Designing a minibinder against a bacterial SRPBCC family protein

The target is a bacterial SRPBCC family protein, possibly a single domain of it: MHAAKLTKNCIWQEYIFQLYLLRNISSFSVRYTTEVIINLSRIRVIELFDSVSDLERWQPGLKSHRVISGVAGREGCRTELVYEARNGDLVMTETVTKRNFPDEYHTLYESRGVTNQMFNHFSEPEAGRTRWQTVNVFRFRGLMALMAPLMKTAFRKNTLLNMERFKSYAESSTNHL

The starting design is a 63-residue minibinder: MPPPTSSLEDYLKELIEIKEEVDEGGSITEEQKERLRRVLREMIENHGNEGAQDFLRFFDFVQ

Computed backbone of the complex, before any changes:
């Protein structure tokens, strides 16, 4: 009879109990809206946005992307995205959940402990000026859910930064004076 | 003096302490970010904690 068996079981029971008491391990979600105005027609913006070959040009940190299943850009297509991060690569699976250009394009991003639904809407309030609006919904589980509140302001800022990068890319790509 | 290898419970308590400090201060400082990263790395190195690894990668990604 090994007393270590009982000791290890008690340690694991206490560990699980402490995690359960944190109350943040069930779930945590964040929802926000961001938008940018791009000084191009909606058709031109969508042409650039829909270009799979250009993803790495405007998304710094994107190391690779590879279609896992389906046809690129079509509904149900799943793509592996690999982002360079300070402490190792972040791998996500993207699913195209809706393609309805010129009005909207929606995606789902998944990695361990987090999902992000991204809803993209495009409008042209004035000729040659496109409003690109996103709604993002993040859902977190486990340790991610506990600690995600520390990053609450970073989600919106990161999304807006990436949208501004696309704006800059798009406006520079369309030959201007 | 704590032992050379902290328990997962000790690390979780330190994570909660960091969270409480950030809540009181209204935002996370660069010093708090580095402390957070250190705790997460130790959880990974000493206990192989997958949740800490997932969070560390995502935390760095959104910075």
């Amino acid at each position: 009879m090994h007393a270590a068996k009982l000791t290890k079981n008690c340690i694991w029971q206490e560990y699980i109990f402490q995690l359960y008491l944190l109350r943040n391990i069930s779930s945590f979600s964040v929802r926000y809206t961001t938008e940018v105005i791009i000084n191009l027609s909606r058709i031109r913006v969508i042409e650039l946005f829909d270009s799979v070959s250009d993803l790495e040009r405007w998304q710094p940190g994107l190391k690779s992307h590879r279609v896992i299943s389906g046809v690129a850009g079509r509904e149900g297509c799943r793509t592996e995205l690999v982002y360079e991060a300070r402490n190792g690569d972040l791998v996500m699976t993207e699913t195209v959940t809706k393609r309805n250009f010129p009005d909207e394009y929606h995606t789902l991003y998944e990695s361990r402990g987090v999902t992000n639904q991204m809803f993209n809407h495009f409008s042209e309030p004035e000729a040659g000026r496109t409003r690109w609006q996103t709604v993002n919904v993040f859902r977190f589980r486990g340790l991610m859910a506990l600690m995600a509140p520390l990053m609450k302001t970073a989600f919106r800022k990161n999304t807006l930064l990436n949208m501004e990068r696309f704006k800059s890319y798009a406006e520079s790509s369309t030959n201007h004076l | 003096m704590p032992p050379p290898t902290s328990s997962l419970e000790d690390y979780l308590k330190e994570l909660i302490e960091i969270k409480e400090e950030v809540d009181e201060g209204g935002s996370i400082t660069e010093e708090q970010k580095e402390r957070l990263r250190r705790v997460l790395r130790e959880m990974i190195e000493n206990h192989g904690n997958e949740g800490a690894q997932d969070f560390l990668r995502f935390f760095d990604f959104v910075q």

All structures and binding changes described here are computed predictions, not experimental observations.

Is the D60Q/F61N variant worse at binding than the starting design, the first incumbent?

Result: Yes, it is predicted to be far worse, and is dropped. In the binder's third helix, Asp60 lies against target Arg86 and hydrogen-bonds to Asn87, while Phe61 rests on target Tyr83, Leu90 and Met92. The variant cannot be placed reliably on the target, so its contacts are unknown. Losing a negative charge beside an arginine and losing a ring from a hydrophobic patch could both contribute.

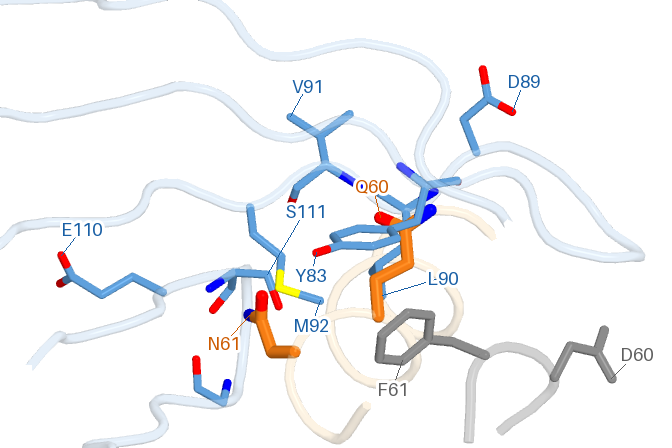
D60Q/F61N laid onto the earlier pose near target Tyr83, Leu90 and Met92, with old side chains gray, new ones orange and target residues blue. Here and below, any dashes link polar atoms that lie close in one sampled model; the text counts only contacts that most of the models share.

What does E9A do to affinity for the target?

Result: It leaves predicted affinity about the same, and the incumbent stays. Glu9, in the binder's first helix, sits near the like charge of target Glu14. Ala9 instead meets target Ala85, with the binder in a different pose. Removing a possible repulsion brings no evident benefit, though the changed pose complicates the comparison.

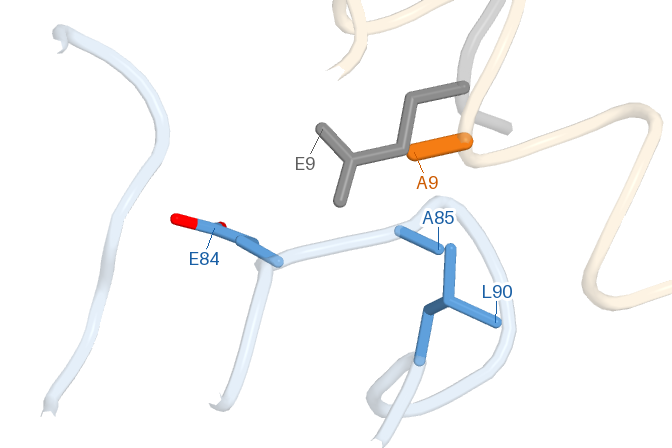
E9A, with the old binder laid onto the new pose near target Glu84, Ala85 and Leu90.

Would D23V strengthen how the binder grips the target?

Result: Yes, it greatly strengthens modelled binding, and the variant becomes the incumbent. Asp23, in the first helix, has no consistent partner, and Val23 just grazes target Pro149. Binder Leu15, Ile16 and Phe55 pick up target Leu146, Asn24 and Leu143, respectively. Binder Glu34 loses its salt bridge to target Arg86, and Phe55 and Phe58 leave target Met151. A nonpolar side chain may suit the edge of this hydrophobic surface better than a charge, but so light a contact does not explain the size of the gain.

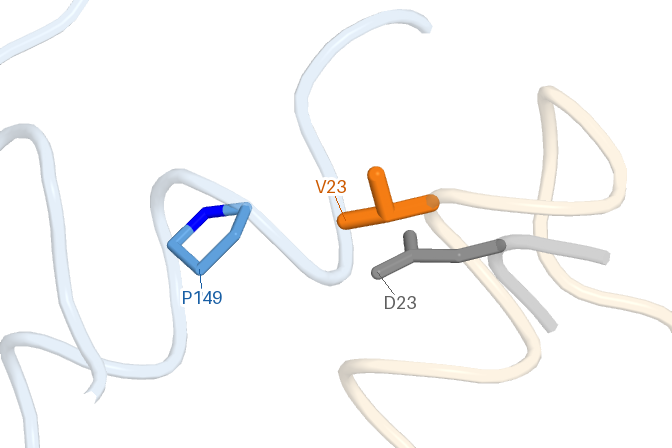
D23V beside target Pro149.

Does the P2L/V22T variant enhance binding to the target?

Result: No, it reduces predicted binding and is set aside. Position 2, in the binder's opening loop, makes no lasting contact as proline or leucine. In the first helix, Val22 sits against target Leu150, which Thr22 only brushes, and binder Lys19 loses target Leu146. Swapping a methyl for a hydroxyl beside a leucine is the likelier cause, although the replacements are not tested separately.

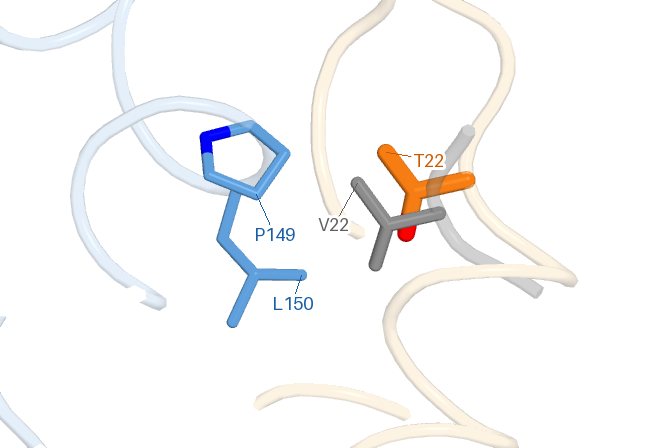
V22T near target Pro149 and Leu150.

Is the F59Y/F61N variant worse at binding than the incumbent?

Result: Yes, it is computed to be worse, so the incumbent holds. In the third helix, Tyr59 keeps the contacts that Phe59 makes with target Met147 and Met151. Asn61 retains target Leu90 but gives up Tyr83 and Met92. New contacts, from binder Leu8 to target Phe17 and from Val62 to target Met151 and Ala154, do not make up the difference. The small, polar asparagine probably covers too little of the patch under Phe61, though the added hydroxyl at 59 may also cost something.

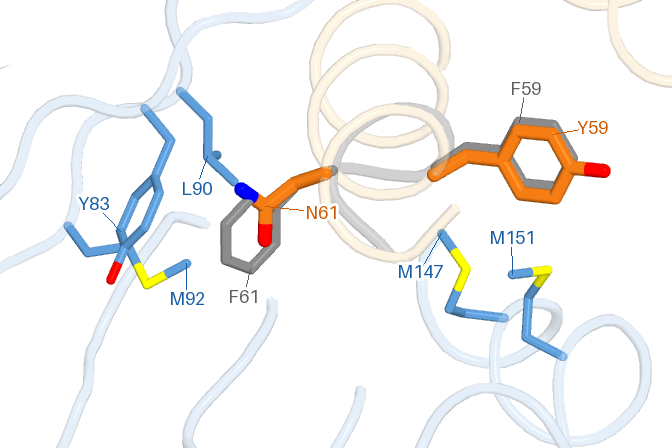
F59Y/F61N with target Tyr83, Leu90, Met92, Met147 and Met151.

What does K13R/K19R do to affinity for the target?

Result: Predicted affinity hardly moves, and neither first-helix replacement is kept. Lys13 touches target Tyr20, whereas Arg13 has no regular partner. Lys19 lies along target Leu146, Pro149 and Leu150 and hydrogen-bonds to the backbone of Asn24. Arg19 keeps that nonpolar contact, adds Met147 and bonds to the backbone of Leu146 instead, while nearby binder residues trade partners. Both side chains offer a long carbon stem and a hydrogen-bonding tip, which may make them interchangeable here.

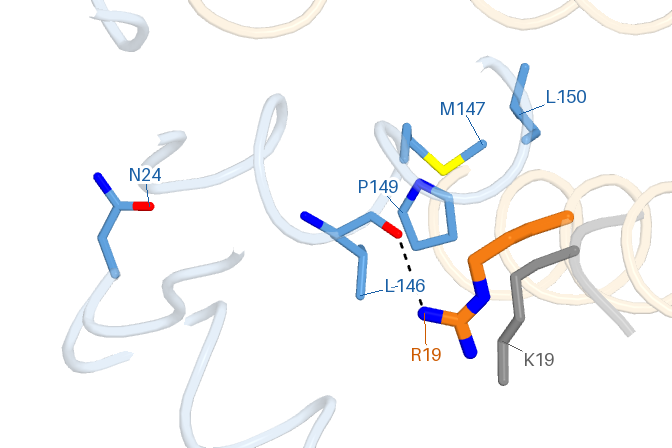
K19R among target Asn24, Leu146, Met147, Pro149 and Leu150.

Would A52L strengthen how the binder grips the target?

Result: No, the predicted grip is much weaker, and Ala52 stays. This third-helix alanine makes only glancing contact with target Leu143. Leucine could in principle add hydrophobic contact, yet the model finds no dependable arrangement for the complex. The larger side chain may crowd the interface or the binder's own helices.

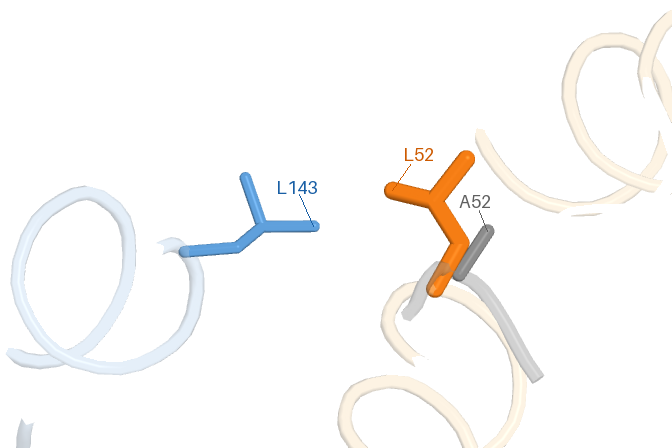
A52L near target Leu143.

Does the D60H/F61I variant enhance binding to the target?

Result: No, it sharply reduces computed binding and is discarded. His60 lies against target Ala85 and Arg86 and bonds to the Arg86 backbone, giving up the hydrogen bond from Asp60 to Asn87. Ile61 reaches target Ala85 and Leu90 but misses Tyr83 and Met92. The pose shifts, and binder Phe58 and Phe59 lose target Met147. Hydrophobicity at 61 may not suffice without the reach of a ring, but the loss of Asp60 could matter as much.

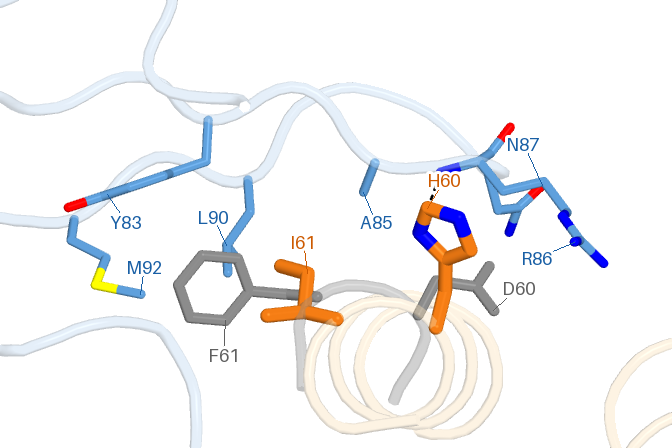
D60H/F61I with target Tyr83, Ala85, Arg86, Asn87, Leu90 and Met92.

Is the F55Y/F59Y variant worse at binding than the incumbent?

Result: Yes, the prediction is far worse, and both third-helix phenylalanines remain. Phe55 nestles among target Leu143, Met144, Leu146 and Met147. Tyr55 leaves the leucines, gains Met151 and hydrogen-bonds to the backbone of Met147. Tyr59 keeps target Met151 but loses Met147, and binder Lys19 comes away from target Pro149. Hydroxyls are costly to bury among methionines and leucines, and the new hydrogen bond apparently does not repay that cost. How much each tyrosine contributes is unresolved.

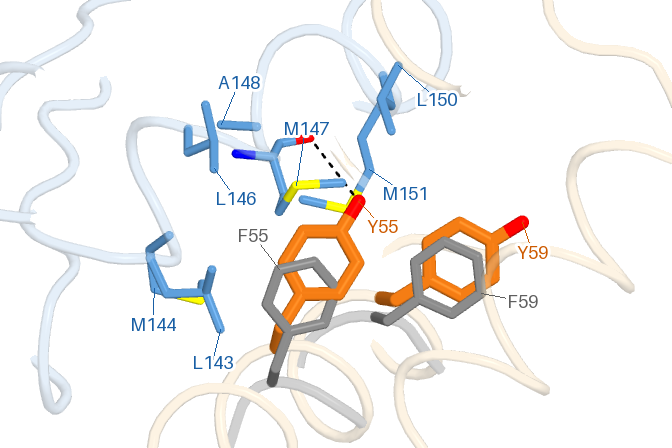
F55Y/F59Y against target Leu143, Met144, Leu146, Met147 and Met151.

What does A52Q do to affinity for the target?

Result: It lowers predicted affinity steeply and is not adopted. The light touch of Ala52 on target Leu143 gives way to a complex with no trustworthy pose. Since polar glutamine and nonpolar leucine fare alike, size is the more plausible problem at this position.

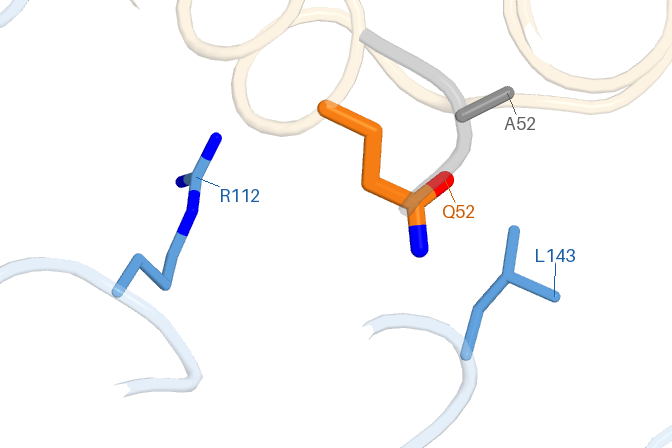
A52Q laid onto the earlier pose near target Arg112 and Leu143.

Would G51P/R57I strengthen how the binder grips the target?

Result: Yes, it strengthens predicted binding, and both replacements join D23V in the new incumbent. Early in the third helix, Pro51 settles against target Leu143, which Gly51 only skims. Arg57 hovers by target Ala85, Asn87, Gly88 and Asp89, whereas Ile57 makes firm contact with Gly88 and Leu90. Binder Lys19 now reaches target Met147 and hydrogen-bonds to the Leu146 backbone. Both replacements put nonpolar surface against a leucine, and proline may also steady the start of the helix, so either could be responsible.

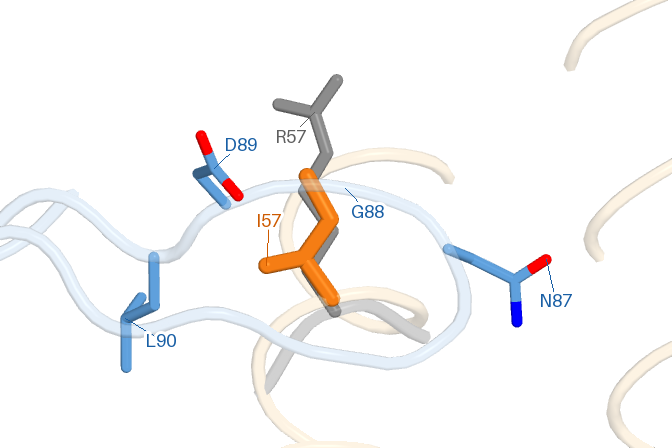
R57I beside target Asn87, Gly88, Asp89 and Leu90.

Does the I16L/P51I variant enhance binding to the target?

Result: No, modelled binding falls, and the incumbent is unchanged. In the first helix, Ile16 contacts target Leu146, while Leu16 meets target Leu21 instead. Ile51 keeps the contact that Pro51 makes with target Leu143. Binder Leu15 and Lys19 slide from target Met147 to Leu146, and Lys19 loses its backbone hydrogen bond. Both replacements are nonpolar, so the difference may lie in side-chain shape or in the rigidity of proline.

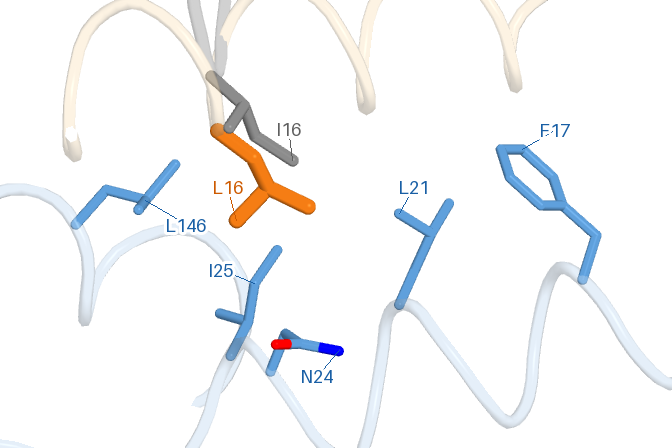
I16L with target Phe17, Leu21 and Leu146.

Is the L15G/K19W variant worse at binding than the incumbent?

Result: Yes, it is expected to bind far less well and is passed over. Gly15 has no side chain to replace that of Leu15 against target Met147. Trp19 also loses Met147, but keeps target Pro149, Leu150 and the bond to the Leu146 backbone, and spreads onto the target's Leu19, Arg23 and Ile25. The pose moves, pulling binder Leu36 off target Leu150, and Phe55 and Phe58 off target Met151. Glycine may loosen the first helix, or the bulky tryptophan may displace it, and the added contacts do not compensate.

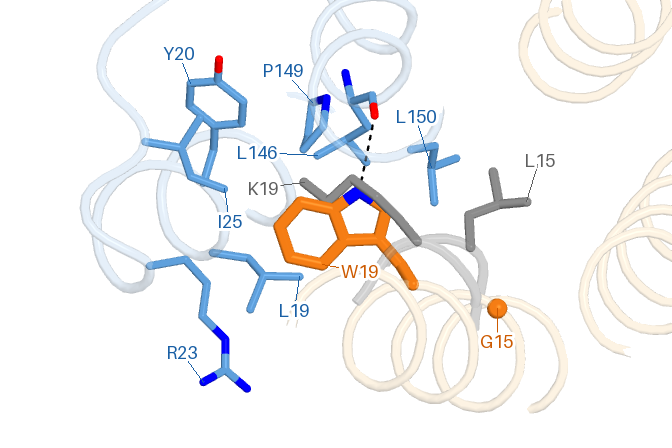
L15G/K19W near target Leu19, Arg23, Ile25, Leu146, Pro149 and Leu150.

What does K13R by itself do to affinity for the target?

Result: It leaves computed affinity essentially alone, so Lys13 is retained. In this incumbent the lysine has no stable target contact. Arg13 reaches target Trp12, and binder Glu9 meets target Gln13. These contacts are probably too peripheral to matter much.

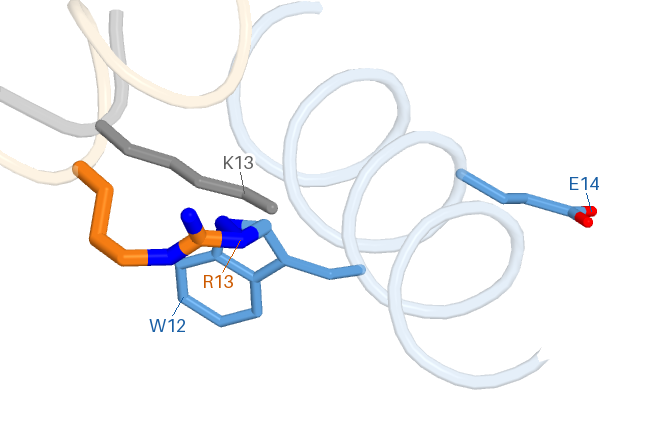
K13R near target Trp12 and Glu14.

Would E9L/I57R strengthen how the binder grips the target?

Result: No, it weakens the predicted grip, and the incumbent stands. Neither Glu9 nor Leu9 engages the target consistently. Restoring Arg57 trades the snug fit of Ile57 on target Gly88 and Leu90 for a loose approach to the Ala85 to Asp89 stretch. This suggests that Ile57 supplies some of the earlier gain, although an effect of Leu9 cannot be excluded.

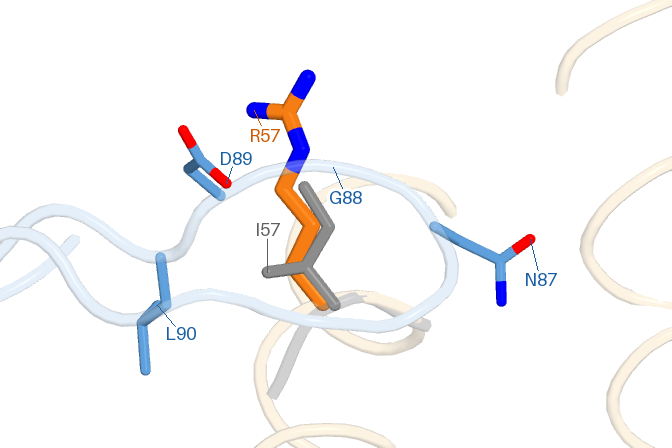
I57R beside target Asn87, Gly88, Asp89 and Leu90.

Does the K13R/F55L variant enhance binding to the target?

Result: No, predicted binding is roughly unaltered, and the variant is not carried forward. Position 13 has no persistent contact either way. Leu55 keeps target Met144 and Met147, gains Leu143, and gives up the reach of Phe55 to Leu150 and Met151. Since K13R alone changes little, position 55 seems to accept a sizeable nonpolar side chain without needing a ring.

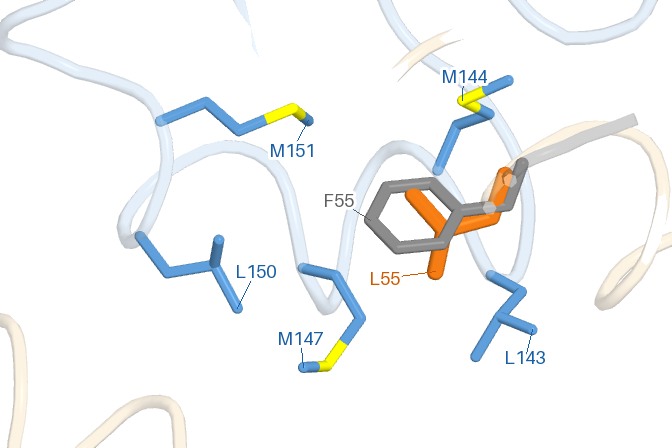
F55L among target Leu143, Met144, Met147, Leu150 and Met151.

The best design overall is D23V/G51P/R57I, with a confidently modelled interface and far better predicted binding than the start: MPPPTSSLEDYLKELIEIKEEVVEGGSITEEQKERLRRVLREMIENHGNEPAQDFLIFFDFVQ

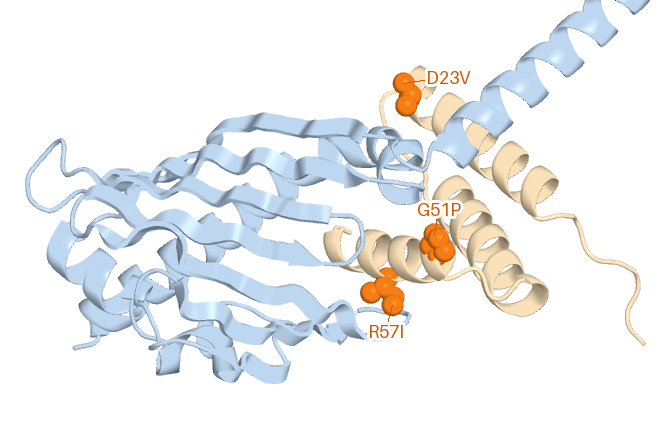
The whole final complex, with the target pale blue, the binder pale orange and the side chains that differ from the start as orange spheres.

What does this target want from a binder?

The predictions favor nonpolar coverage of two neighboring surfaces. On the target's helical stretch from Leu143 to Phe155, they favor binder Pro51, phenylalanine or leucine at 55, and Phe59, supported from the first helix by Leu15, Ile16, Val22 and Val23. Val23 is the clearest single improvement. Binder Phe58 and Val62 also sit on this surface, with Phe58 reaching target Val114, Phe138 and Phe140, but neither is varied. On the target's strand patch of Tyr83, Leu90 and Met92, the predictions favor the ring of Phe61, with Ile57 alongside at Gly88 and Leu90.

Polar contacts border this core. Binder Asp60 hydrogen-bonds to target Asn87, the untested Glu50 forms a salt bridge with target Arg112, and lysine or arginine at 19 bonds to the target's backbone. Positions 9 and 13 appear to offer little.

The predictions argue most directly against enlarging Ala52. With less certainty, because the replacements come in pairs, they disfavor hydroxyls at 22, 55 and 59, replacing Asp60 or Phe61, returning to arginine at 57, and the combinations I16L/P51I and L15G/K19W. Extra contacts at the rim appear to be a poor trade for disturbing the hydrophobic core.